# Mutating a minibinder against PhoP

The target was the alkaline phosphatase synthesis transcriptional regulatory protein PhoP, from an unclassified Candidatus Omnitrophota.

Target sequence: MTENSKSILVIDDEDDVCQIVKARFESLGYKVLTANEGVEGFRKIETSKPDVVLVDVRIPQGEDGLTFLRRLRSYRHDDIALQTRIRKTPVIILTGVGATMRSLFELEGISDYIEKPFDLVNLQTKVEQVLQSS

Starting binder sequence: SIRDYPREQRELLKEYFIYIARYKIERQARRNGGSPEEVERRLERFQRWLDANADDDSLTFEEILAQPVQ

A model of the two together, with the target as the first chain:
């Protein structure tokens, strides 16, 4: 019997945020990967092809979430099917910048925009909506 | 570049850059013992730089956001 779970990648420099989200979604049967910075996160997208990525706008390595998202959407690879799959990875933005900045991220193609601090039940609802809509 | 965005969005994008710059400058100050006055002075310098360079098509987001901590 193949596990029918979806996979989630959390990219956040605060390890306690990663672990709280990981614990919540693993208890629900999801596969959860974490990364504390954008380079590691990007490589995990390439290798594991998560069904949704949660990314903080403040990523420590000098790459903010908007720059990260733009890089993802412009991903280049000789294998066109892989390129398309990576470019279309569903992304939920986690942010403390407030609702006014949402439109900047929407131009780059996001599934949702969630303000910090967030409630885990609300986060779960929004993540599951994205996974159901794919 | 900032020119990839509609004109209405460019001012919002500058506000975003300032938000990220503040985060980077404050984080660096915590590590190095920088004063609040130094943080604000560096942020004001970045804002002036951004205003002067916002129309430079050769600058990437990465290059812009490196300014506060270089």
């Amino acid at each position: 019997m193949t596990e029918n779970s979806k996979s989630i990648l959390v990219i956040d420099d605060e390890d306690d945020v990663c672990q709280i989200v990981k614990a919540r979604f693993e208890s629900l049967g999801y596969k959860v990967l974490t990364a504390n910075e954008g380079v590691e996160g990007f490589r995990k997208i390439e290798t594991s092809k998560p069904d949704v990525v949660l990314v903080d706008v403040r990523i420590p390595q000098g790459e903010d979430g908007l720059t990260f998202l733009r890089r993802l959407r412009s991903y280049r690879h000789d294998d066109i099917a892989l390129q398309t799959r990576i470019r279309k990875t569903p992304v939920i933005i986690l942010t403390g910048v407030g609702a006014t900045m949402r439109s900047l991220f929407e131009l780059e193609g996001i599934s949702d925009y969630i303000e910090k601090p967030f409630d885990l039940v609300n986060l779960q609802t929004k993540v599951e909506q994205v996974l159901q809509s794919s | 570049s900032i020119r990839d965005y509609p004109r209405e969005q460019r001012e919002l994008l500058k506000e975003y850059f300032i938000y990220i710059a503040r985060y980077k400058i404050e984080r660096q100050a915590r590590r190095n013992g920088g004063s609040p006055e130094e943080v604000e002075r560096r942020l004001e310098r970045f804002q002036r730089w951004l205003d002067a360079n916002a129309d430079d098509d050769s600058l990437t987001f990465e290059e812009i956001l490196a300014q506060p901590v270089q």

All structures and binding effects described here were computed, not measured.

## Q9S, Y23W and K24R

With binder mutations Q9S, Y23W and K24R, predicted binding was essentially unchanged. In the first helix, S9 lost glutamine's hydrogen bond to target S103, and W23 traded a hydrogen bond to target D13 for contact with I59 and P60. R24 formed hydrogen bonds to that target loop's backbone. Gains and losses may have cancelled, and the starting design remained the baseline.

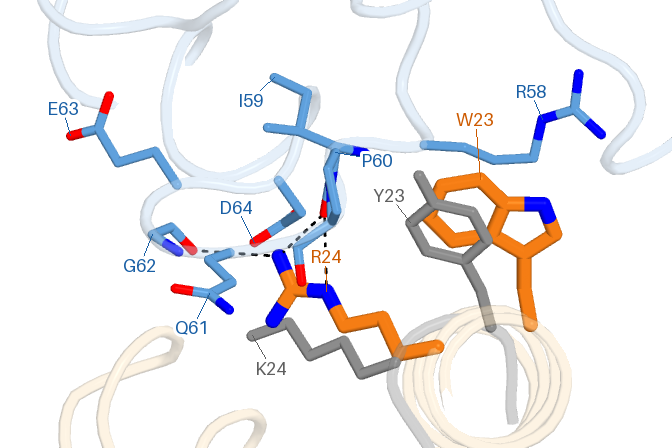
K24R and Y23W beside target residues R58 to D64, with old side chains in gray, new ones in orange and the target in blue. Each close-up shows one of several predicted models, with close polar atoms joined by dashes; a bond that most other predictions lack is treated as absent in the text.

## D4Y, Y16F and R27P

Together, D4Y, Y16F and R27P were predicted to impair binding. Binder D4 had formed a salt bridge with target R70, which tyrosine could not replace. F16 kept the hydrophobic contacts but lacked the hydroxyl that had bonded to target D64 and the L66 backbone. P27 lost contact with target P60 and may have strained the first helix. Any of these could have been responsible.

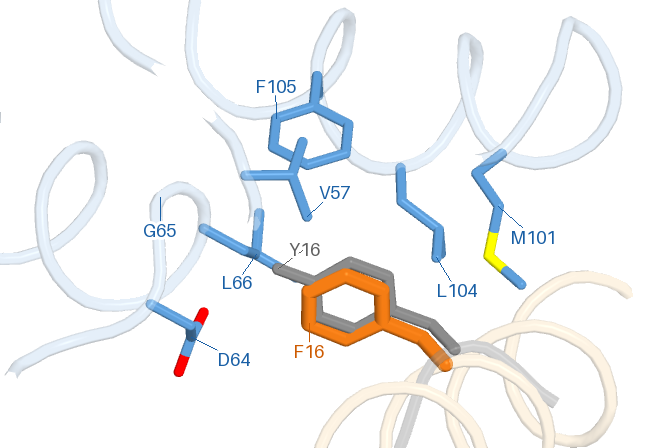
Y16F among target V57, D64, L66, M101, L104 and F105.

## L12I and F61N

The pair L12I and F61N was predicted to be harmless, leaving the baseline in place. I12 still touched target M101 and L104, though not T100. In the third helix, F61 had rested against target L66 and R70, whereas N61 only grazed R70. The thinner contacts did not explain the even result.

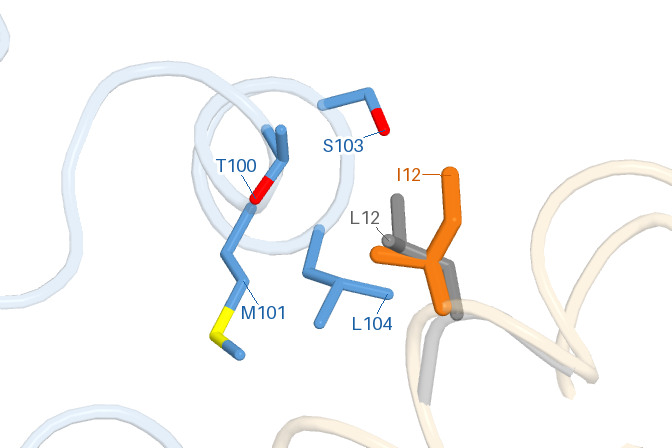
L12I near target T100, M101, S103 and L104.

## Y23W

Y23W alone left predicted binding about the same and was not kept. The larger ring extended from target R58 onto I59 and P60, perhaps compensating for the lost hydrogen bond to D13.

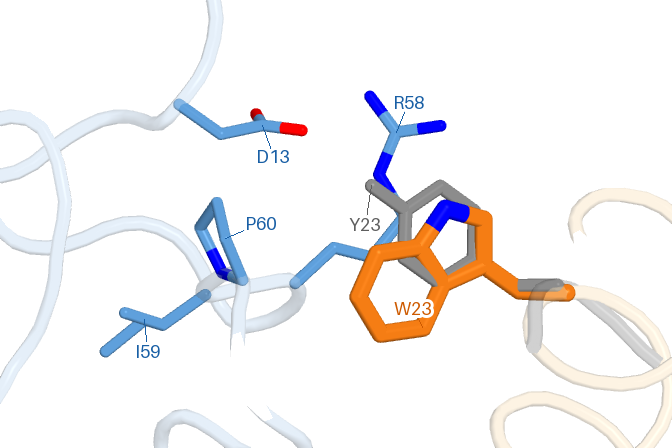
Y23W with target D13, R58, I59 and P60.

## Y19G and F61Y

Computed binding fell sharply with Y19G and F61Y. The complex could not be modelled reliably, so the new contacts were unknown. Glycine removed a ring that had lain against target R58 and V97, and it tends to destabilize helices. Y61 added a hydroxyl to a ring that had met target L66 and R70. Their effects could not be separated.

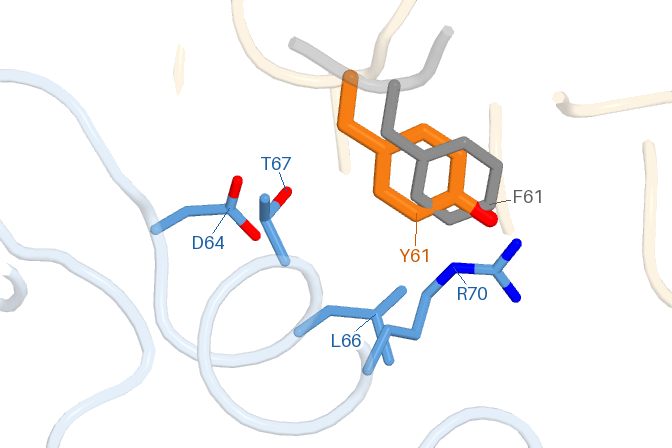
F61Y with target D64, L66, T67 and R70.

## Y19T, I20Y and K24S

Predicted binding was reduced by Y19T, I20Y and K24S. T19 still reached target V97 but no longer R58, and S24 had no lasting contact. Y20 gained a hydrogen bond to the backbone of target I59, apparently too little to compensate. Both candidates lacking Y19 had fared worse, suggesting that its ring mattered.

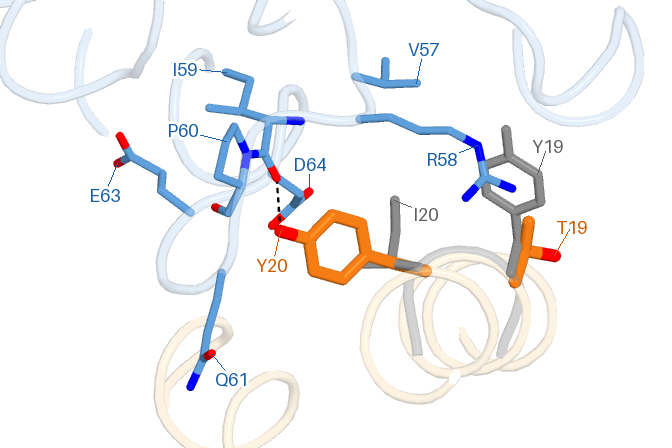
I20Y and Y19T near target V57, R58, I59, P60 and D64.

## Q9E, E15Y and I20V

The combination of Q9E, E15Y and I20V was computed to be unfavorable. E9 kept the hydrogen bond to target S103 but withdrew from L104 and L107, possibly because a charge suited those leucines poorly. Y15 only brushed target M101, as glutamate had, and V20 still met target D64.

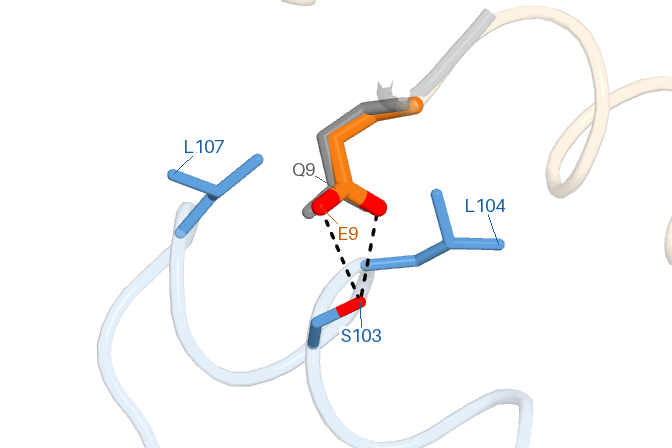
Q9E beside target S103, L104 and L107.

## Q9Y and L12F

With Q9Y and L12F, computed binding went down. Y9 lay against target S103, L104 and L107 without glutamine's hydrogen bond. F12 kept target L104 but lost T100 and M101. Rigid rings may have fitted this target helix less well than the original side chains.

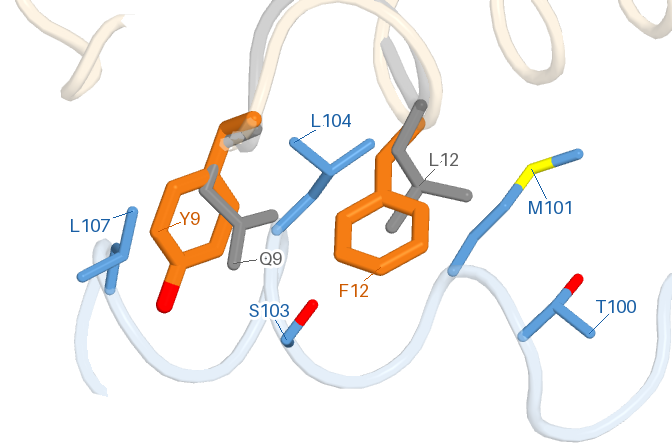
L12F and Q9Y along target T100, M101, S103, L104 and L107.

## K24H

K24H was predicted to improve binding and became the baseline. Lysine had scarcely reached target G62. Histidine settled against target P60 and G62 and formed a hydrogen bond to the E63 backbone, while binder I20 gained contact with target V57. A compact polar ring probably suited this loop because it could offer both a flat surface and a backbone partner.

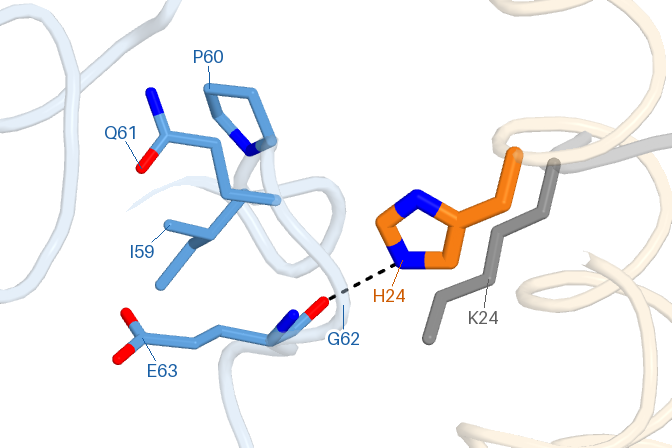
K24H beside the target loop from I59 to E63.

## L12W, I20V and L65M

L12W, I20V and L65M were predicted to be very harmful, and the binder's placement became uncertain. In the baseline, L12 had touched target M101 and L104, I20 had met V57, R58 and D64, and L65 had also met D64. Crowding by tryptophan was a plausible cause, although the mutation was not tested alone.

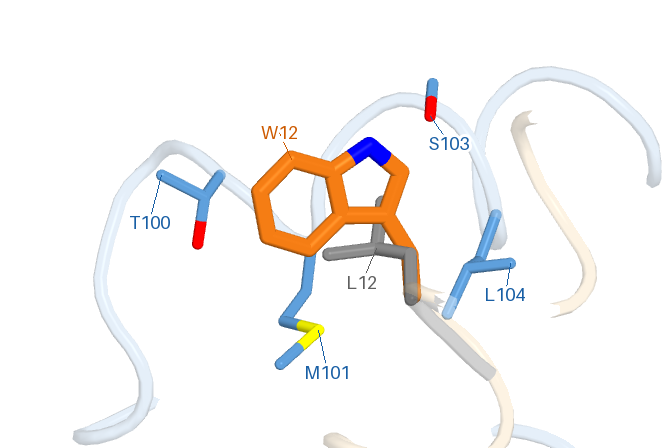
L12W with target T100, M101, S103 and L104.

## Y23W and D51E

After Y23W and D51E, predicted binding was unchanged, and the baseline stood. Y23 had by now reached target D13, R58, I59 and P60, so tryptophan covered the same residues without the D13 hydrogen bond. Binder H24 gained a hydrogen bond to the target I59 backbone. Position 51, in the second helix, stayed clear of the target.

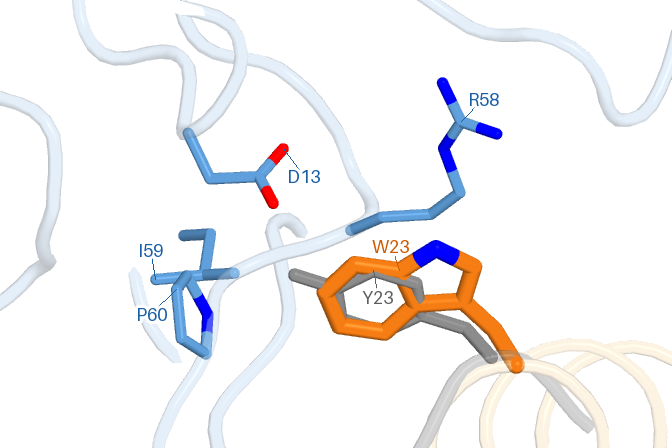
Y23W against target D13, R58, I59 and P60.

## R7P, Y23W and I25L

Computed binding went up with R7P, Y23W and I25L, and all three were carried forward. W23 again kept tyrosine's neighbors without its hydrogen bond, and positions 7 and 25 had no stable target contact. Since Y23W had looked neutral before, the other mutations may have helped the first helix, whose start suits proline and whose body suits leucine. The contacts did not explain the gain.

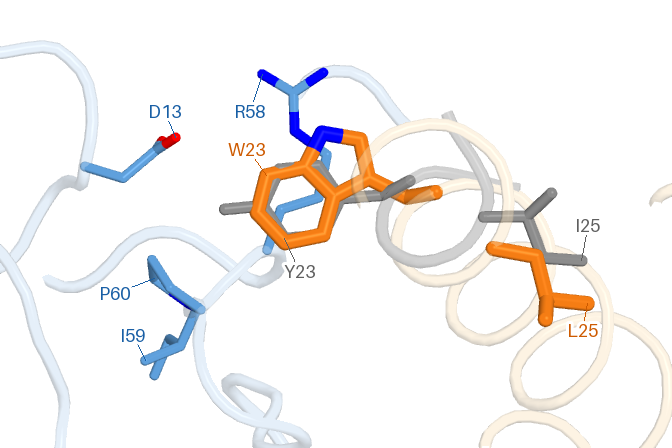
Y23W and I25L, with target D13, R58, I59 and P60.

## Y5Q

Y5Q was predicted to impair binding. From the binder's opening loop, Y5 had covered target L104 and L107 and formed hydrogen bonds to E108 and the L104 backbone. Glutamine only skimmed L107. The salt bridge from binder D4 to target R70 and the contact from binder P6 to target L107 also vanished, suggesting that tyrosine had anchored the whole loop.

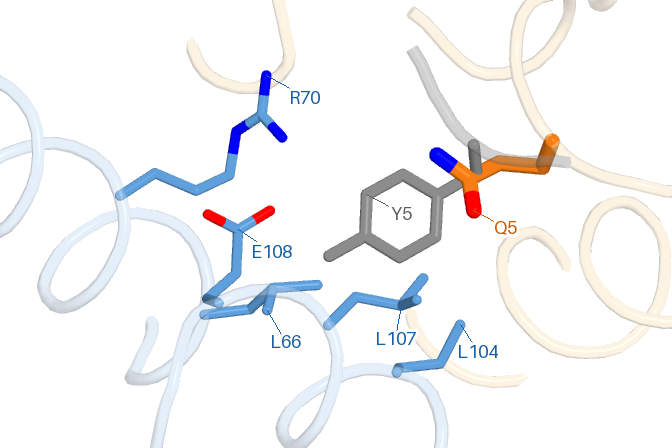
Y5Q near target L66, R70, L104, L107 and E108.

## F17Y and E62A

The pair F17Y and E62A was computed to be unfavorable. Position 17 had no lasting target contact either way. Binder E62 had rested against target T67, whereas A62 only brushed target G62. Binder F61 lost target L66 and gained G62, and the opening loop lost contacts, so the binder may have shifted.

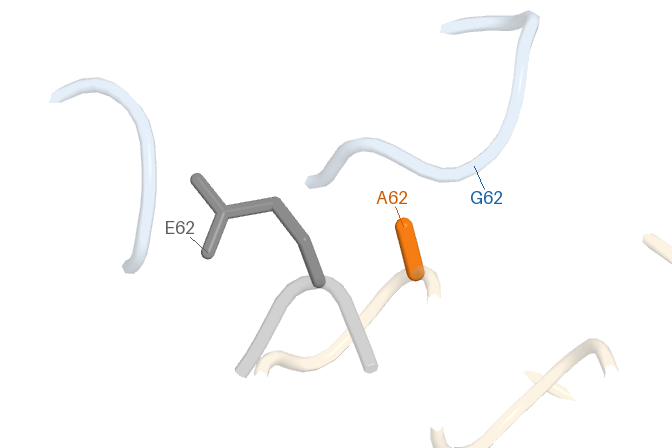
E62A near target G62, with the old binder laid onto the new pose.

## F61N

On its own, F61N reduced predicted binding. Asparagine gave up the ring's contact with target L66 and barely reached T67 and R70, while binder Y5 lost its hydrogen bonds to the target. The same mutation had been tolerated alongside L12I in the starting design, so the value of the ring seemed to depend on the surrounding sequence.

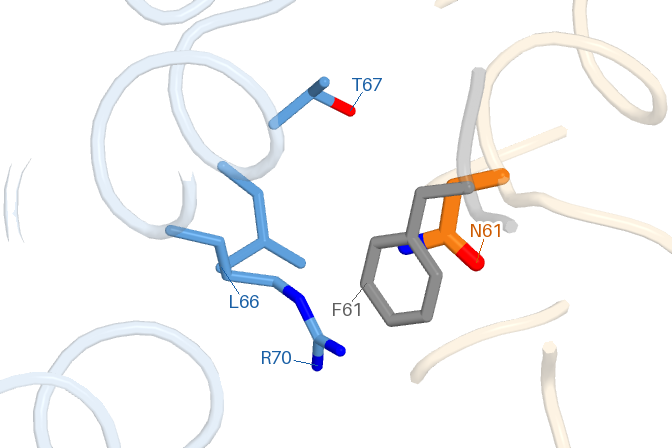
F61N beside target L66, T67 and R70.

## E37G and P68A

E37G and P68A were predicted to be helpful and entered the baseline. Neither position touched the target steadily. Binder L65 gained contact with target G62 and E63, while binder R27 lost a salt bridge to target D13. Removing proline may have let the third helix settle differently, but neither mutation could be credited separately.

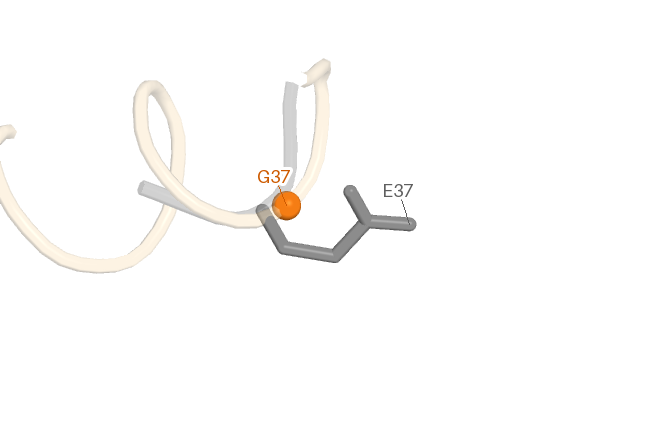
E37G, with no target residue close enough to be drawn.

## P36A and Q67L

With P36A and Q67L, computed binding went down. These positions, in the second and third helices, also lay off the interface. Binder R27 regained its salt bridge to target D13, and binder F61 lost target T67. Any effect was presumably indirect, and the baseline was retained.

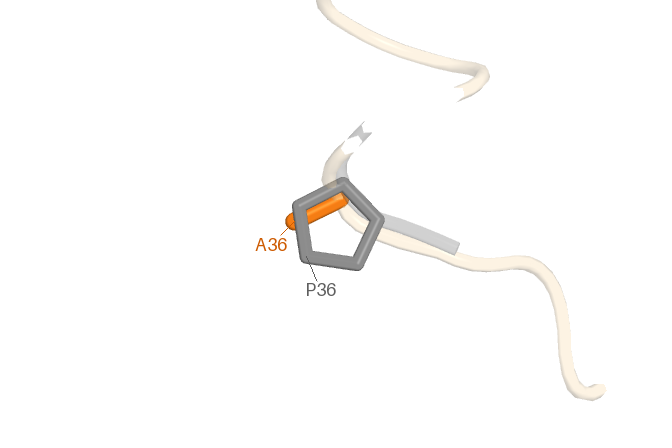
P36A, with no target residue near enough to be shown.

## The final design

The best design carried R7P, Y23W, K24H, I25L, E37G and P68A. Its predicted binding was far better than the starting design's, and its interface was modelled with confidence.

Final binder sequence: SIRDYPPEQRELLKEYFIYIARWHLERQARRNGGSPGEVERRLERFQRWLDANADDDSLTFEEILAQAVQ

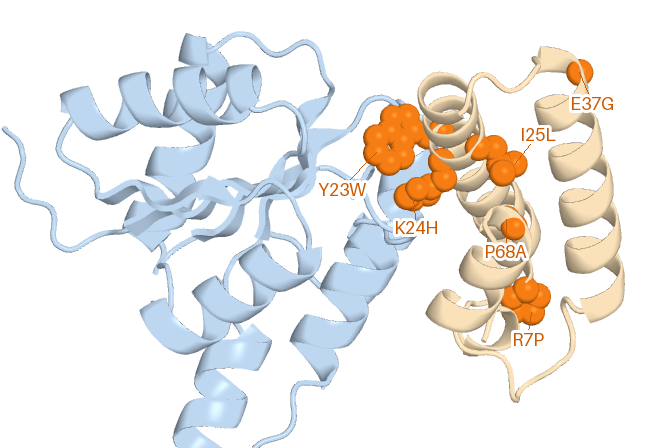
The final complex, with the target in pale blue, the binder in pale orange and the mutated side chains as orange spheres.

## What the predictions favored

Along the target helix from T100 to E108, the predictions favored side chains combining hydrophobic contact with hydrogen bonding. Binder Y5 did both at target L104, L107 and E108, and Y16 bridged target M101, L104 and F105 to D64 and L66. Position 12 accepted leucine or isoleucine, and Q9 bonded to target S103, although serine was tolerated in one combination.

At the target loop from V57 to D64, the favored binder residues were Y19, I20, either tyrosine or tryptophan at 23, and histidine at 24. Near target L66, T67 and R70, the best design retained a hydrophobic ring at 61, glutamate at 62 and the D4 salt bridge.

The clearest mutations to avoid were Y5Q and, in the improved binder, F61N. Aromatic residues at 12, small residues at 19, valine at 20 and loss of the Y16 hydroxyl appeared only in unfavorable combinations, so their individual costs remained uncertain. Positions away from the interface also changed predicted binding, in ways that contacts alone did not anticipate.